An arginine on a helix of the phage tail assembly protein sits where both chains of an antibody Fv meet their target. In the starting model, it has aspartates and a leucine from the light chain (VL) around it and a tyrosine from the heavy chain (VH) against it.

The target: MSKIKLKFPVNHDDKTISELTLRRPNVRDHIYLDHQKAAMKREGKVLDEVEKDAMMYARLADVDDAVIHKLDMVDWGKCRKFYLDCLKDSKDSTQKIEIN

The starting antibody: VH: EVQLVESGAEVKKPGSSVKVSCKASGGSISDRPITWVRQAPGQGLEWVGGFNPKSGYRNYAQKFQGRVTITADESTSTAYMELTSLTSEDTAVYYCARALNDYSNTLDPWGQGTLVTVSS VL: DIQLTQSPSSLSASVGDRVTITCQASQDIHKLLNWYQQKPGKAPNLLIYDANTLHTGVPSRFRGSGSGTDFTFTISSLQPEDIATYYCQQDLVKPVTFGQGTRLEIK

A model of the two together, with the target as the first chain:
Amino acid sequence: MSKIKLKFPVNHDDKTISELTLRRPNVRDHIYLDHQKAAMKREGKVLDEVEKDAMMYARLADVDDAVIHKLDMVDWGKCRKFYLDCLKDSKDSTQKIEIN
Amino acid sequence: EVQLVESGAEVKKPGSSVKVSCKASGGSISDRPITWVRQAPGQGLEWVGGFNPKSGYRNYAQKFQGRVTITADESTSTAYMELTSLTSEDTAVYYCARALNDYSNTLDPWGQGTLVTVSS
Amino acid sequence: DIQLTQSPSSLSASVGDRVTITCQASQDIHKLLNWYQQKPGKAPNLLIYDANTLHTGVPSRFRGSGSGTDFTFTISSLQPEDIATYYCQQDLVKPVTFGQGTRLEIK
């Protein structure tokens, strides 16, 4: 879990959101994205990379996609950094030195 | 081993509101999402909604949107579901259930259920 | 929304019989399907998650299989305490949805 404090809070459903708590992604989250891609294709829509990433962050934070759509790009960058960091071994900075 | 204990049965008149409580013991209510599921007499299971204590996000089935509010009080390890504008179609057993983990809607354990009867 | 259709809606079987219940999803849900047992007058109880993973403490006579849209729940040797209604539940998307249930009785 990582708490991401929003530099630019967002309003959603008459509440101000100033923090997102993201869990680490797993393979089930990608299965979910594949399902969403298929569902959009049935509606004649294409899932672009920005919307794919937005769905991922919304799922990890367990919030409505609309919350992620409203993020300032600075705060979006915090979500992206957290996601990309999760793809690395927790020892990446030290493990790059050690090489298992 | 977390256990969920719900409030007692209630009889309500149409147009009124009900608030069912769900108290966690043997663990905190704040470490997993809490889900509410109802079951009308002789019928199947129907998802009402849920609350994620870490995100603060509340998610409701469309048919309950505007009538249901799910809340939690961490200091008492208690979740609540309030349903307003009751009709006889809301007569059901209301279950709270805890997510098995923080990434799925796999439900274990469940509360014992609260019968809400709406009659004139 | 993902609809789940169970078959049969009810069945009767004898102690020691092999019992098979199916669940069909309206969309591909991979292995993200759970099975619950609800005994008369009680809350549902988790038996199997992720199609084929037996929950802790659940007897080994219970088994799940399948992926995609077609799933099977099996009791290898029916016991008297297995009288219940069984529900499948998809675990991919919200809204959370359940099958309509399969009522199992002992002859």

That arginine is Arg28. Along the same helix, the target's Ile31, Tyr32 and His35 meet VL, while Arg23 and the stretch from Asp62 to Asp64 meet VH. Antibody residues are labelled VH or VL and numbered sequentially along each chain, without an antibody numbering scheme. Residues with no chain label belong to the target.

The structures and all effects on binding are a prediction model's presumably reasonable guesses, and none has been measured. Each variant is made from the running best and compared with it.

VL L92Y is predicted to weaken binding greatly. The original leucine, in CDR-L3, rests against Ile31, Tyr32 and His35 on the target helix. With tyrosine there, the model cannot place the antibody confidently, so there are no new contacts to inspect. A long, rigid ring may simply not fit where the leucine does. The starting design remains the running best.

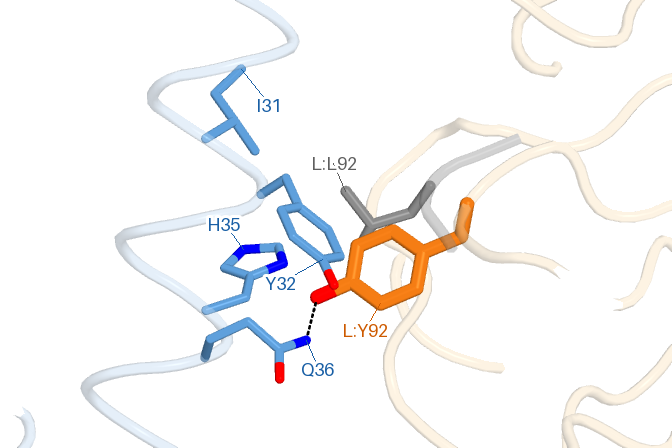
VL L92Y, with the old side chain in gray, the new one in orange, and the target's Ile31, Tyr32, His35 and Gln36 in blue. These views use one predicted model apiece and draw its polar contacts as dashes; the text follows the consensus of the predictions, so the two can differ.

VH D31E and VL D50N, made together, are predicted to improve binding. VH position 31, in CDR-H1, has no lasting contact with the target as either aspartate or glutamate. VL position 50, in CDR-L2, gives up its charge, and its salt bridge with Arg28 becomes a hydrogen bond. These contacts offer no obvious reason for the gain, and this variant cannot separate the two replacements. Both enter the running best.

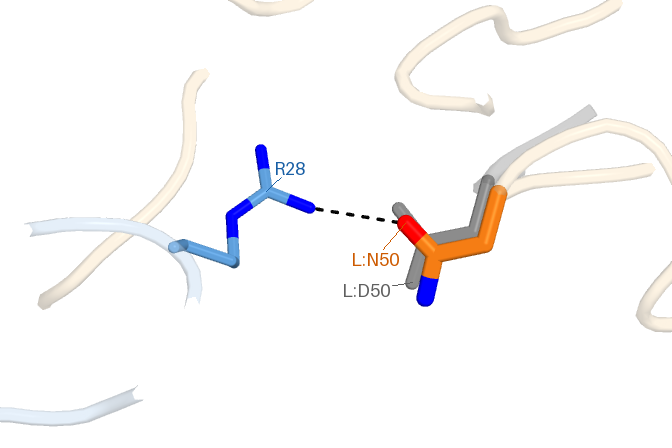
VL D50N beside the target's Arg28.

With VL L92E, binding is predicted to be severely impaired. The leucine's packing against Ile31, Tyr32 and His35 gives way to a complex with no reliable arrangement. Glutamate would bring a charge to a largely nonpolar patch, where shedding its water is probably costly. Taken with the tyrosine result, this suggests that the position needs both a hydrophobic side chain and the right shape. Leucine stays.

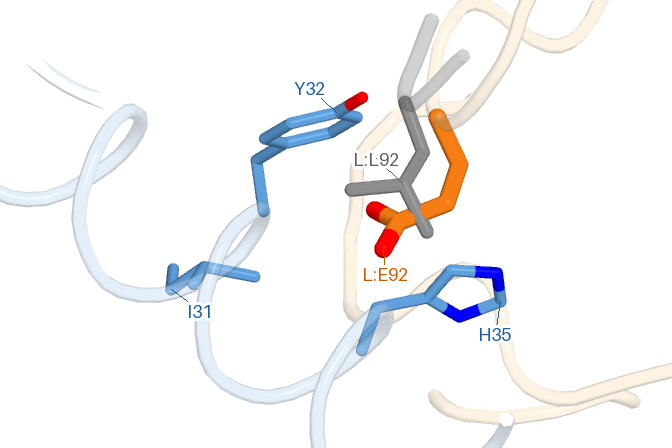
VL L92E, laid onto the earlier design's pose, with the target's Ile31, Tyr32 and His35.

The replacement VH Y103T is predicted to weaken binding sharply. This CDR-H3 tyrosine lies against both Arg23 and Arg28, and an aromatic ring suits arginine because it can stack with the flat, charged end of the side chain. Threonine is probably too short to supply a similar surface. The antibody's placement becomes uncertain, and the variant is dropped.

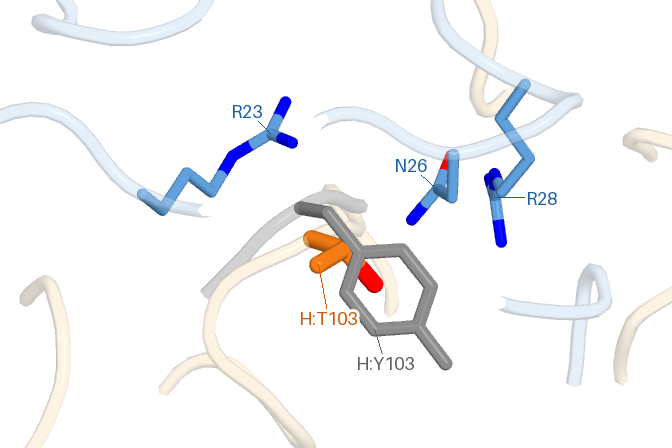
VH Y103T with the target's Arg23, Asn26 and Arg28.

At the same position, VH Y103I is predicted to impair binding greatly. Isoleucine is larger and greasier than threonine, yet it too leaves the model without a convincing complex. Hydrophobicity alone seems a poor substitute for the tyrosine's flat face against Arg23 and Arg28, so the running best is unchanged.

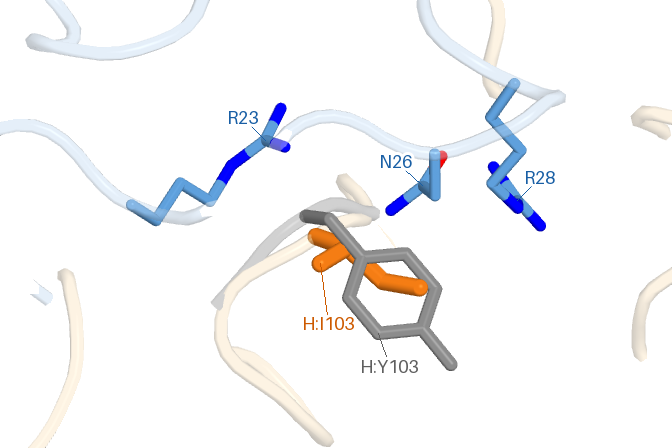
VH Y103I near the target's Arg23, Asn26 and Arg28.

VH A99L is predicted to strengthen binding. Neither alanine nor leucine at this CDR-H3 position touches the target consistently, but new packing appears elsewhere: VH Lys54 against Thr21, VH Asp102 against Arg23, and VL Val93 against His35. The larger side chain may fill space within the antibody and settle the loops that do make contact. The leucine is carried forward.

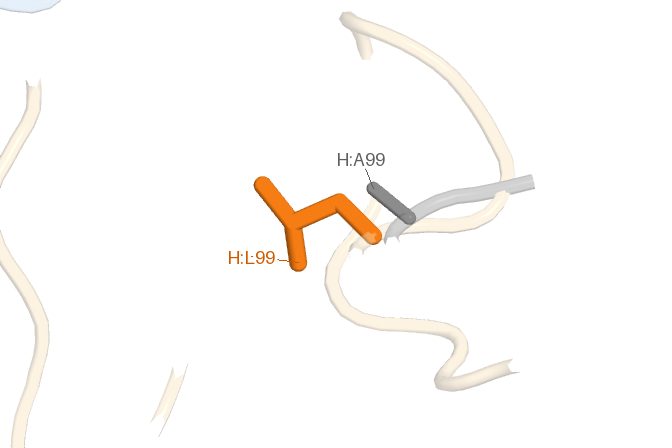
VH A99L, with no target residue near enough to be drawn.

In CDR-H2, VH S55R is predicted to weaken binding drastically. The serine forms a hydrogen bond to the backbone of Asp62, which requires a close approach. Arginine might look like a natural partner for this acidic stretch, but the model finds no dependable way to seat the variant. The likely problem is a lack of room for so long a side chain, and serine is kept.

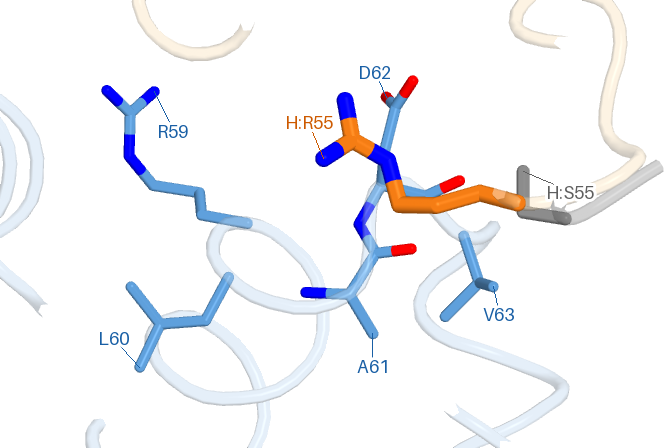
VH S55R, laid onto the earlier design's pose, with the target's residues from Arg59 to Val63.

For VL V93F, the prediction is much weaker binding. The valine sits against Tyr32 and His35, next to VL Leu92. Phenylalanine could in principle stack with those rings, but no trustworthy complex emerges. As with tyrosine at the neighboring position, a bulky ring may crowd the meeting of CDR-L3 and the helix. Valine remains.

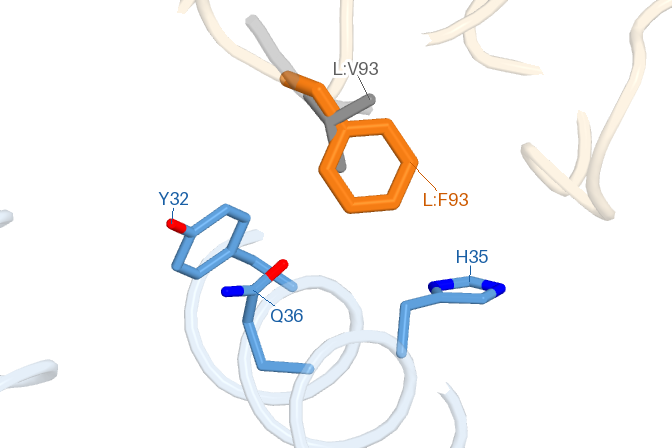
VL V93F with the target's Tyr32, His35 and Gln36.

The pair VH D102Y and VL Q27L is predicted to impair binding severely. In the running best, VH Asp102 lies against Arg23 and hydrogen bonds to it through the backbone, while VL Gln27 hydrogen bonds to His35 and Arg42. Leucine's side chain cannot make the glutamine's bonds, and tyrosine removes a negative charge near Arg23 while adding bulk. Either change, or both, could explain why the antibody no longer has a clear placement. Neither is kept.

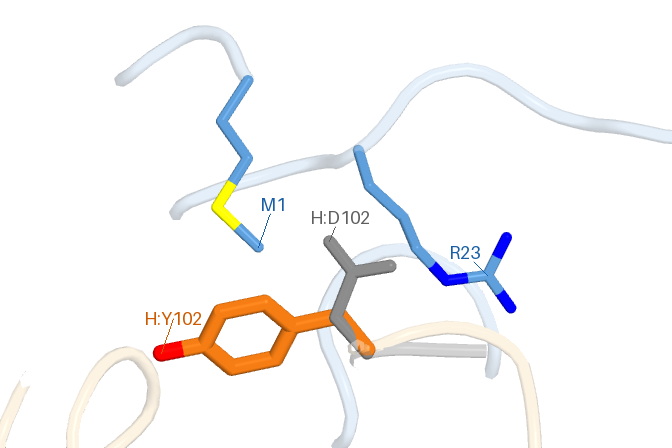
VH D102Y with the target's Met1 and Arg23.

VH Y57F is predicted to leave binding about the same. The CDR-H2 tyrosine lies along Asp62, Val63 and Asp64. Phenylalanine keeps Val63 and Asp64 and trades Asp62 for His12 and Val67, while VH Lys54 picks up Met1 and VH Ser55 settles against Asp62. The hydroxyl appears dispensable, but with no clear gain the running best keeps its tyrosine.

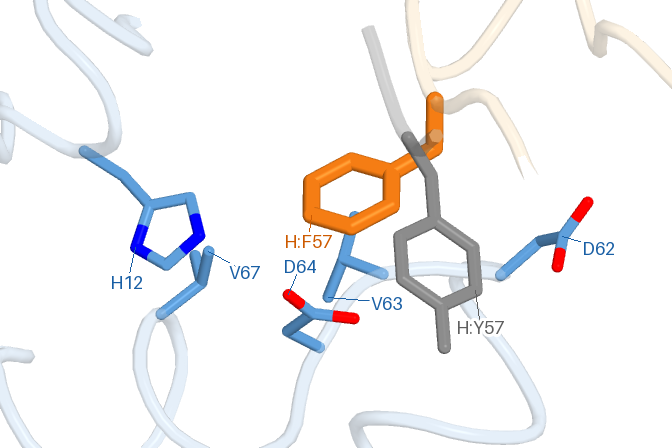
VH Y57F among the target's His12, Asp62, Val63, Asp64 and Val67.

In CDR-L1, VL L32E is predicted to weaken binding greatly. The leucine presses against Arg28, and although glutamate might be expected to form a salt bridge there, the model loses confidence in the complex. Arg28 already pairs with VL Asp91. The leucine probably supplies a nonpolar wall for the arginine, which an additional acid cannot do, and it stays in place.

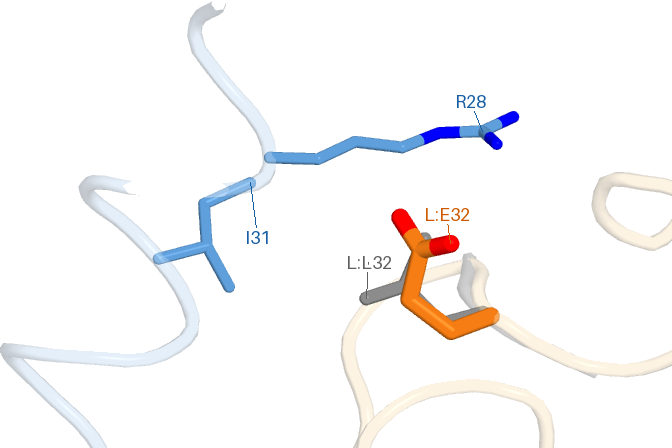
VL L32E with the target's Arg28 and Ile31.

Predicted binding is essentially unchanged by VL D28L. Aspartate and leucine alike only graze His35 from this CDR-L1 position. Even a switch from charged to hydrophobic seems to matter little at the rim of the interface. The replacement is not adopted.

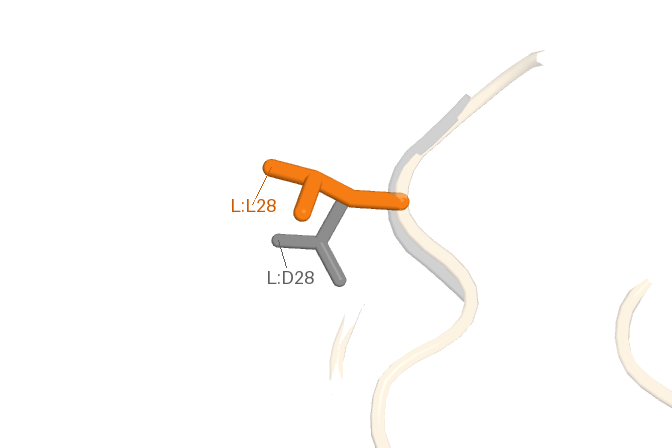
VL D28L, with no target residue within drawing distance.

VH Y57I is predicted to impair binding heavily. Where tyrosine covers Asp62, Val63 and Asp64, isoleucine yields no settled arrangement. Since phenylalanine is tolerated, the important feature is probably the ring, whose reach and flat surface a short, branched side chain lacks. Tyrosine is retained.

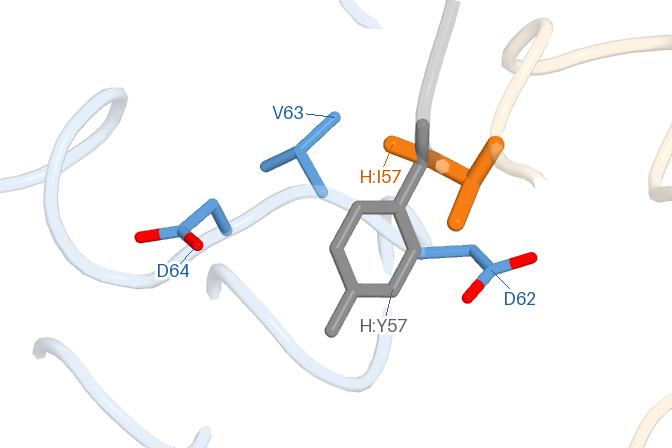
VH Y57I beside the target's Asp62, Val63 and Asp64.

The variant VH Y103N is predicted to weaken binding. Asparagine still touches Arg23, adds a hydrogen bond to Asn26, and makes backbone hydrogen bonds to Arg28 and Arg59. However, the tyrosine's packing against Arg28 is gone. So are the VH Lys54 contact with Thr21 and the hydrogen bonds from VH Asp102 to Arg23 and from VL Asn50 to Arg28. Asparagine fares less badly than threonine or isoleucine, but its polar contacts apparently do not make up for the ring, and it is set aside.

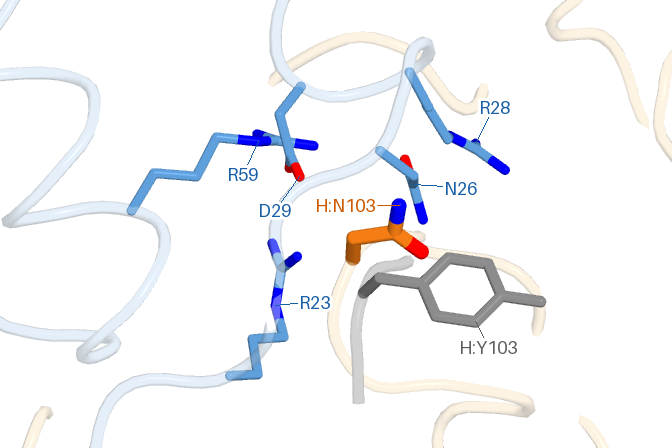
VH Y103N with the target's Arg23, Asn26, Arg28, Asp29 and Arg59.

VL N50D, a return to the starting residue, is predicted to strengthen binding. The hydrogen bond to Arg28 becomes a salt bridge again, and because the two side chains are nearly the same shape, charge is the likely reason. This also hints that the earlier paired gain came from VH D31E, although that replacement is never tested alone. The aspartate joins VH Glu31 and VH Leu99 in the running best.

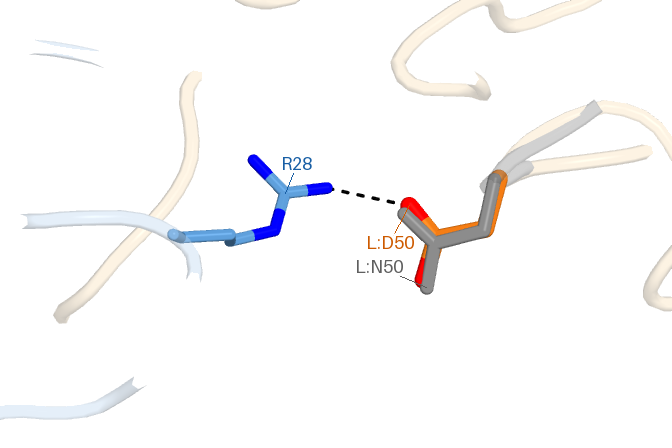
VL N50D beside the target's Arg28.

VH R58S is predicted to impair binding. The CDR-H2 arginine sits near Lys15, a pairing of positive charges that looks unfavorable. Serine removes it and makes no regular contact of its own. Meanwhile, VH Gly56 gains a backbone hydrogen bond to Lys15, VH Lys54 meets Met1, and VH Ser55 leans on Asp62. These contacts do not explain the loss. Arginine stays.

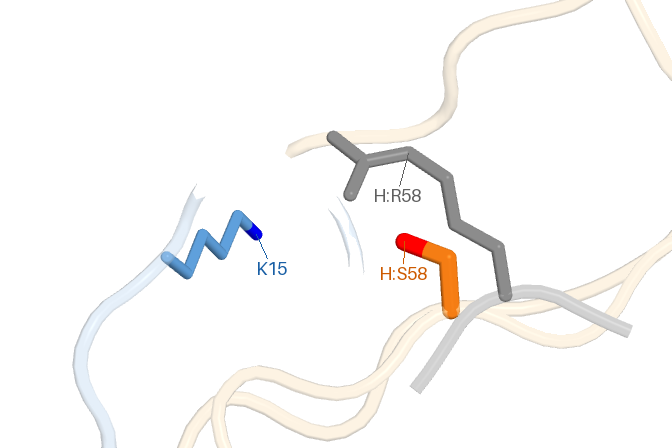
VH R58S near the target's Lys15.

With VH S55T, binding is predicted to hold roughly steady. Threonine preserves the hydrogen bond to the Asp62 backbone and adds packing against Asp62 and Val63. Elsewhere, VH Arg58 is no longer close to Lys15, and VL Gln27 loses its hydrogen bond to His35. The gains and losses may cancel, and serine is kept.

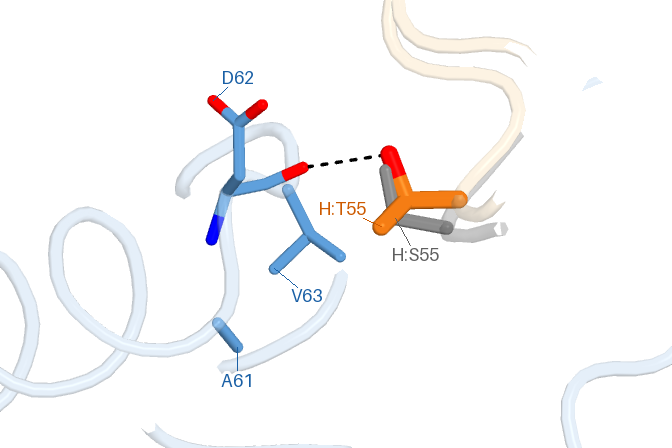
VH S55T with the target's Ala61, Asp62 and Val63.

The best design overall carries VH D31E and VH A99L, with VL back at its starting sequence. It is predicted to bind much better than the starting design, though confidence in its modelled interface is only moderate.

The final antibody: VH: EVQLVESGAEVKKPGSSVKVSCKASGGSISERPITWVRQAPGQGLEWVGGFNPKSGYRNYAQKFQGRVTITADESTSTAYMELTSLTSEDTAVYYCARLLNDYSNTLDPWGQGTLVTVSS VL: DIQLTQSPSSLSASVGDRVTITCQASQDIHKLLNWYQQKPGKAPNLLIYDANTLHTGVPSRFRGSGSGTDFTFTISSLQPEDIATYYCQQDLVKPVTFGQGTRLEIK

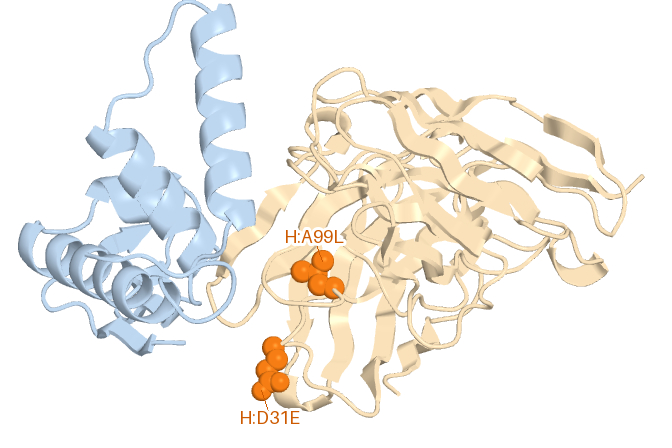
The whole final complex, with the target in pale blue, the antibody in pale orange, and the side chains that differ from the start as orange spheres.

Against this target, the predictions favor surrounding Arg28 with mixed chemistry: aspartates at VL 50 and VL 91 for its charge, a leucine at VL 32 for nonpolar packing, and a tyrosine at VH 103 that also reaches Arg23. The helix face formed by Ile31, Tyr32 and His35 suits the compact hydrophobic side chains of VL Leu92 and VL Val93. The stretch from Asp62 to Asp64 suits a small hydroxyl side chain at VH 55 and an aromatic ring at VH 57. Arginine is preferred to serine at VH 58, and leucine to alanine at VH 99, just outside the contact surface.

The predictions argue against acids in place of the contacting leucines, bulky rings at VL 92 or VL 93, arginine at VH 55, and the loss of the ring at VH 57 or VH 103. They favor keeping these contact residues and looking for gains in the positions that support them.